# A nanobody against a Reichenbachiella tetratricopeptide repeat protein

Our target is a tetratricopeptide repeat-containing protein from Reichenbachiella.

Target sequence: MKSLNILIVFVIAATFANAQNKKYIKTMESSIPTIYQAESIADLDASANKFDRIGQAEADQWEPYYYASLSYVFKAFRIEDLQAKDQILDQALVVLGKASTLSENNSEIIALQGFINMIKIGVDPGTRGQTLSPKIMADYGKALKLDPNNPRANLFMGQMLYGTAQFFGTGVDDACALVDKSIMLFESEKPASSIAPSWGLPSAQQYKKQCETALAKAETQE

Starting nanobody, numbered sequentially along the chain: QVQLQESGGGLEQPGGSLRLSCATSGVISDFNTMGWYRQAPGKQRELVATFTYFFIFNYADFVEGRFTISRDNAKNTVYLQMNGLRPEDTAVYYCHAIKKIPGTLTGDSYWGQGTQVTVSS

Every structure here is a computed model, so every binding outcome is a prediction, not a measurement.

## K100M

We begin in the binder's CDR3 with K100M, which is predicted to destabilize the complex greatly. Lys100 rests against the target's Leu82 and Asp124 and forms a salt bridge with that aspartate. Methionine keeps a long side chain but has no charge. The variant finds no reliable placement on the target, so we can only suspect that the missing charge is responsible. We keep the starting design.

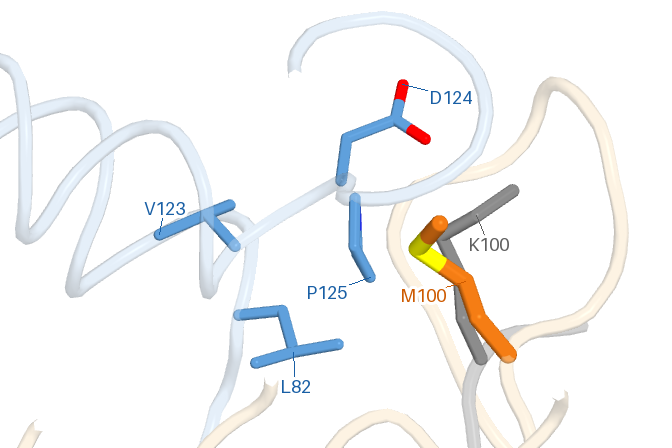
K100M, with the old side chain in gray, the new one in orange, and target Leu82, Val123, Asp124 and Pro125 in blue. In every panel, a dashed line is a polar contact in that particular model; a bond that most other predictions lack is treated as absent in the text.

## N58L

Our next step, N58L in CDR2, is expected to give a stronger binder. Asn58 lies against the target's Phe77 and hydrogen-bonds to its backbone. Leucine keeps only the packing, and contacts from binder Thr52 to target Gly122 and binder His96 to target Glu80 also drop away. Presumably a nonpolar neighbor suits the aromatic ring well enough to outweigh those losses. This becomes the running best.

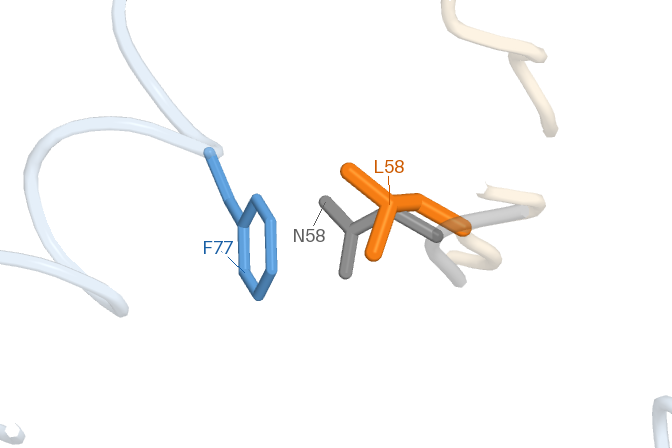
N58L beside target Phe77.

## S109K

Back in CDR3, S109K is predicted to stabilize the complex. Ser109 has no consistent partner, whereas the longer, positive lysine forms a salt bridge with the target's Glu80. The binder's His96 gains a hydrogen bond to the same glutamate. Better pairing of this acidic group is the likely benefit, and we carry Lys109 forward.

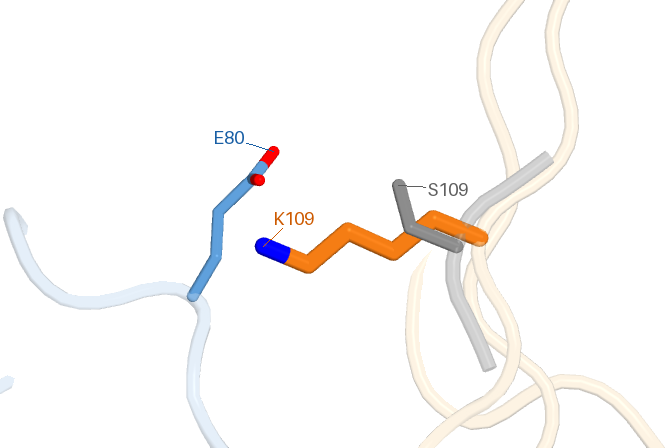
S109K beside target Glu80.

## L58F

With L58F in CDR2, the nanobody is predicted to bind much more weakly. Phenylalanine still meets the target's Phe77 and also reaches Arg78, but binder Ile98 loses its contact with target Leu82. The larger, rigid ring may be hard to accommodate without disturbing the packing elsewhere. Leu58 stays.

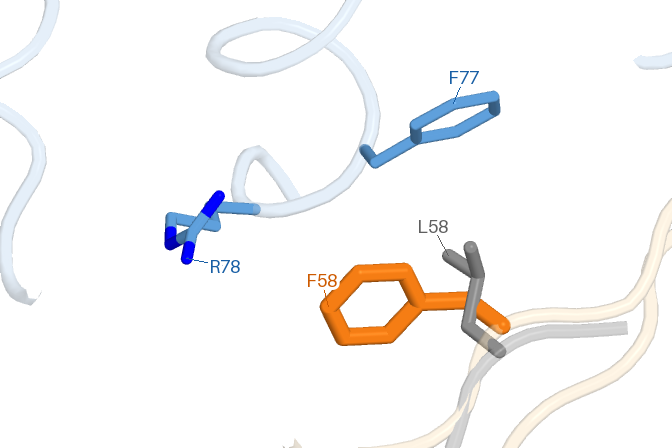
L58F with target Phe77 and Arg78.

## T52F

Now take T52F, also in CDR2, which is predicted to tighten binding. In the running best, Thr52 is again touching the target's Gly122, its only partner. Phenylalanine keeps that contact and adds Leu82, Lys85, Ile119 and Val123. The ring appears to cover a largely nonpolar patch that threonine is too small to span. Phe52 joins Leu58 and Lys109 in the running best.

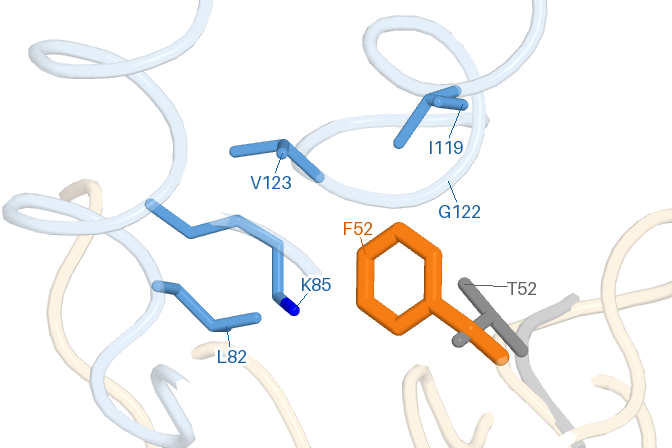
T52F among target Leu82, Lys85, Ile119, Gly122 and Val123.

## Y59H

The CDR2 replacement Y59H is expected to make a far weaker binder. Tyr59 leans on the target's Gln206 and hydrogen-bonds to Gln210. With histidine, the nanobody shifts its position, and this side chain meets target Arg78 instead.

Binder Ile56 picks up contacts with target Tyr207, and binder Phe57 with target Phe77. However, binder Phe55 leaves target Ile121 and Met160, and binder Asn32 loses its hydrogen bond to the backbone of target Val123. Tyrosine may therefore help hold the nanobody's orientation, and we keep it.

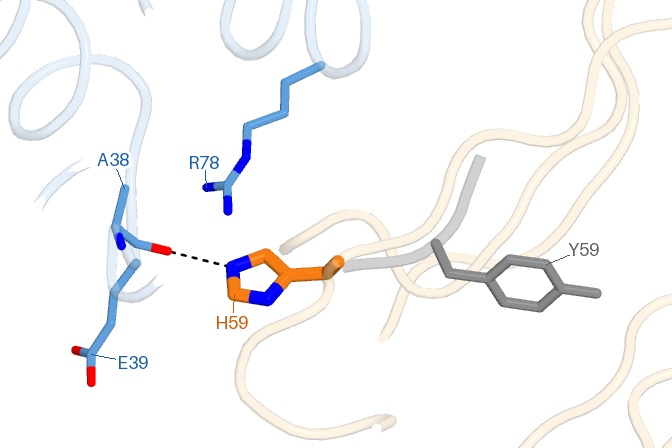
Y59H, with the old binder laid onto the new pose, near target Ala38, Glu39 and Arg78.

## G107D

In CDR3, G107D leaves predicted binding essentially unchanged. Gly107 only grazes the target's Leu82, while aspartate rests against it and hydrogen-bonds to its backbone. But the new negative charge sits near target Asp81. Binder Lys109 also loses its salt bridge to target Glu80, and binder Leu105 its contact with target Asp86. Gains and losses seem to cancel, so Gly107 remains.

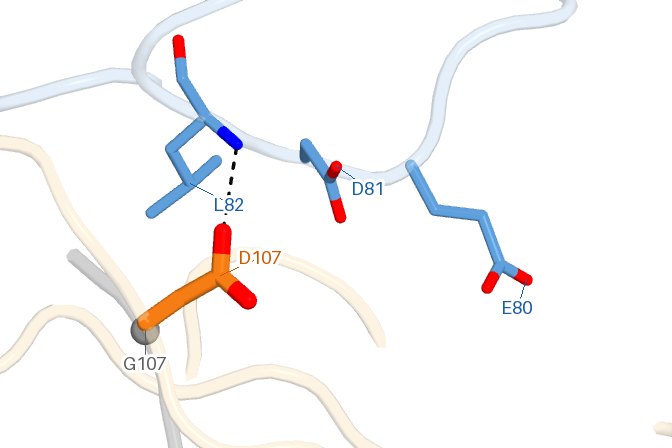
G107D near target Glu80, Asp81 and Leu82.

## N32L

Moving to CDR1, we find that N32L is predicted to destabilize the complex severely. Asn32 touches the target's Leu82 and hydrogen-bonds to the backbone of Gly122 and Val123. Leucine contacts Leu82 and Pro125, but its side chain cannot make those bonds. Among other rearrangements, binder Tyr37 loses its hydrogen bond to target Glu80.

Notice that this is the same chemical swap as N58L. Here the amide's hydrogen bonds seem to matter more than added nonpolar surface, and we retain Asn32.

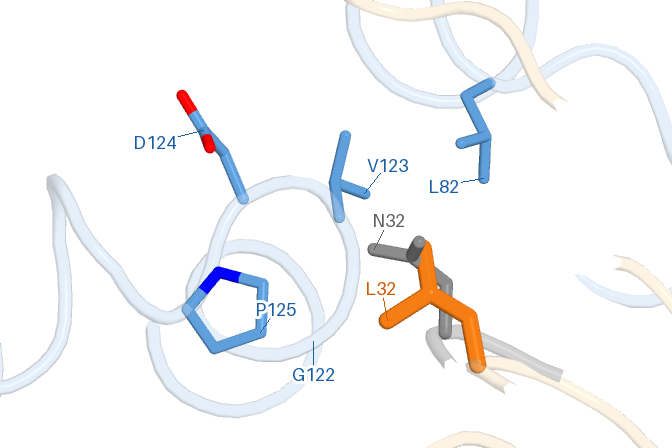
N32L with target Leu82 and the stretch from Gly122 to Pro125.

## Y59R

Returning to CDR2, the Y59R variant is predicted to bind far more weakly. Arginine only brushes the target's Pro202 and Gln206, and tyrosine's hydrogen bond to Gln210 is gone. Some new framework contacts form, but binder Phe57 parts from target Tyr162, and binder Gly65 and Tyr37 lose hydrogen bonds to target Lys209 and Glu80, respectively. Apparently neither arginine nor histidine reproduces tyrosine's combination of ring and hydroxyl reach. Tyr59 stays.

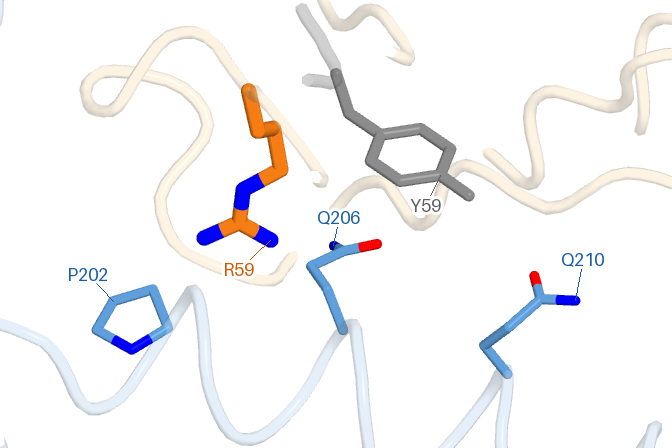
Y59R with target Pro202, Gln206 and Gln210.

## I56F

I56F, in the same loop, makes no appreciable difference to predicted stability. Ile56 already nestles against the target's Phe77, Phe115 and Ile119. Phenylalanine preserves those contacts and adds Met118. This hydrophobic patch seems content with either side chain, so the running best keeps isoleucine.

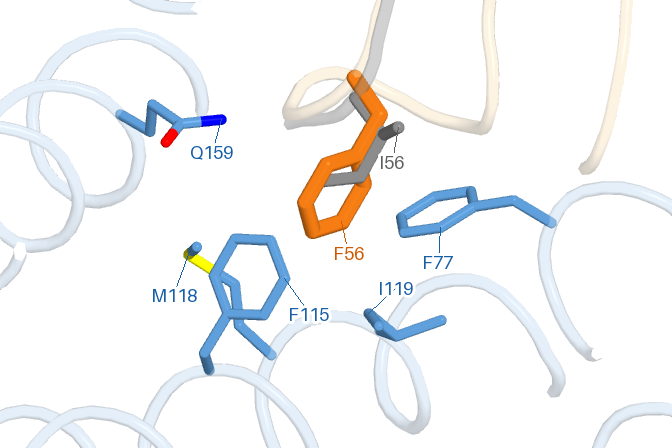
I56F among target Phe77, Phe115, Met118 and Ile119.

## G107M

With G107M in CDR3, we expect a binder of about the same strength. Methionine spreads over the target's Glu80, Asp81 and Leu82, where glycine makes hardly any contact. Meanwhile, binder Leu105 gains contact with target Val123 but loses its backbone hydrogen bond to Gln83. As with aspartate, the added contacts may be offset nearby. We stay with glycine.

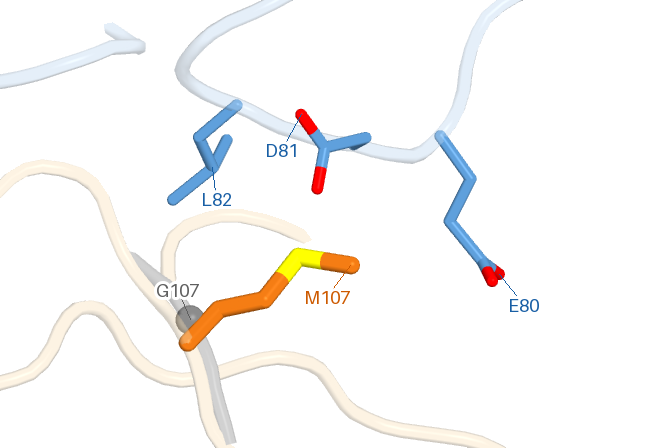
G107M beside target Glu80, Asp81 and Leu82.

## F52S

The step F52S, in CDR2, is predicted to weaken binding. Small, polar serine only just reaches the target's Lys85 and gives up the ring's contacts with Leu82, Ile119, Gly122 and Val123. Together with the threonine result, this suggests that the site rewards nonpolar bulk. Phe52 is retained.

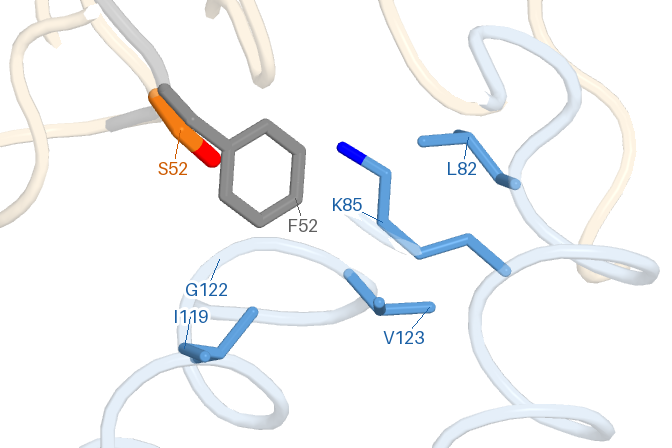
F52S with target Leu82, Lys85, Ile119, Gly122 and Val123.

## K100I

K100I in CDR3 is expected to yield a weaker binder. Isoleucine touches the target's Pro125 in place of Leu82 and Asp124, and the salt bridge disappears. The backbone of binder Gly103 does gain a hydrogen bond to Asp124, but binder Asn32 and Tyr37 each lose one, and binder Phe52 parts from target Leu82. Both uncharged replacements fare worse than lysine, which points to the charge pair as important. We keep Lys100.

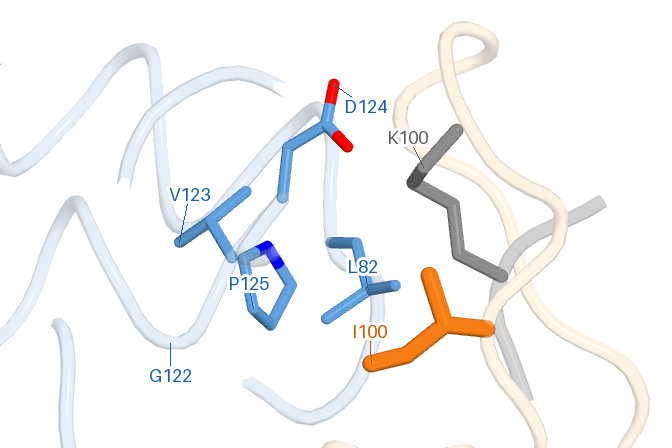
K100I near target Leu82, Gly122, Val123, Asp124 and Pro125.

## L105I

For L105I, also in CDR3, predicted binding holds about level. Both isomers touch the target's Gln83 and Asp86, and isoleucine trades a contact with Asp124 for one with Val123. The hydrogen bond between this residue's backbone and that of Gln83 survives, which may explain the tolerance. Leu105 remains.

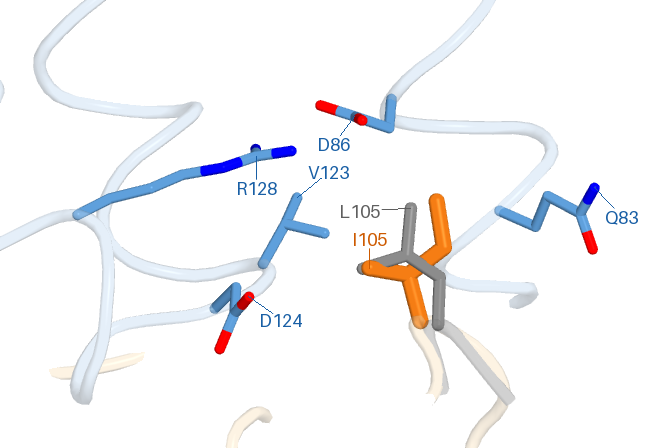
L105I with target Gln83, Asp86, Val123, Asp124 and Arg128.

## T52F/N58L/S109K

Our best design overall carries T52F/N58L/S109K. It is predicted to bind much more tightly than the starting nanobody, and its interface is modeled with confidence.

Final sequence: QVQLQESGGGLEQPGGSLRLSCATSGVISDFNTMGWYRQAPGKQRELVATFFYFFIFLYADFVEGRFTISRDNAKNTVYLQMNGLRPEDTAVYYCHAIKKIPGTLTGDKYWGQGTQVTVSS

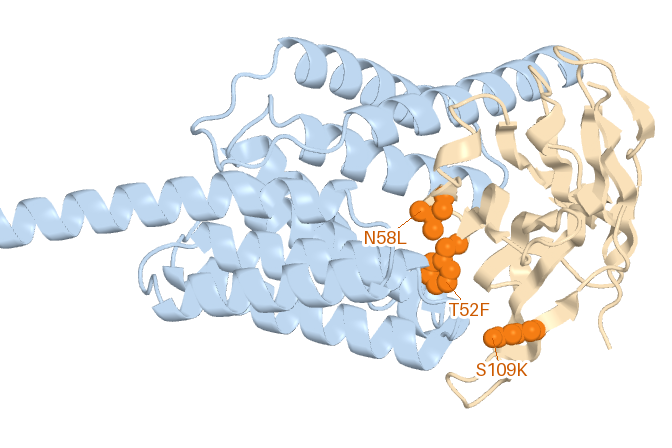
The final complex, with the target in pale blue, the binder in pale orange and the T52F/N58L/S109K side chains as orange spheres.

So what does this target want? The predictions favor a hydrophobic CDR2 against its helices, with a large ring at binder position 52, leucine at 58, and either isoleucine or phenylalanine at 56. The binder's Tyr53, Phe54, Phe55 and Phe57 complete that surface, although no step tests them.

They also favor specific polar partners: binder Lys100 for target Asp124, binder Lys109 for target Glu80, binder Asn32 for the target backbone at Gly122 and Val123, and binder Tyr59 for target Gln206 and Gln210.

In the binder, the models argue against nonpolar replacements at 32 and 100, histidine or arginine at 59, a small polar residue at 52, and phenylalanine at 58. Positions 105 and 107 tolerate the replacements we have seen, but with no predicted gain.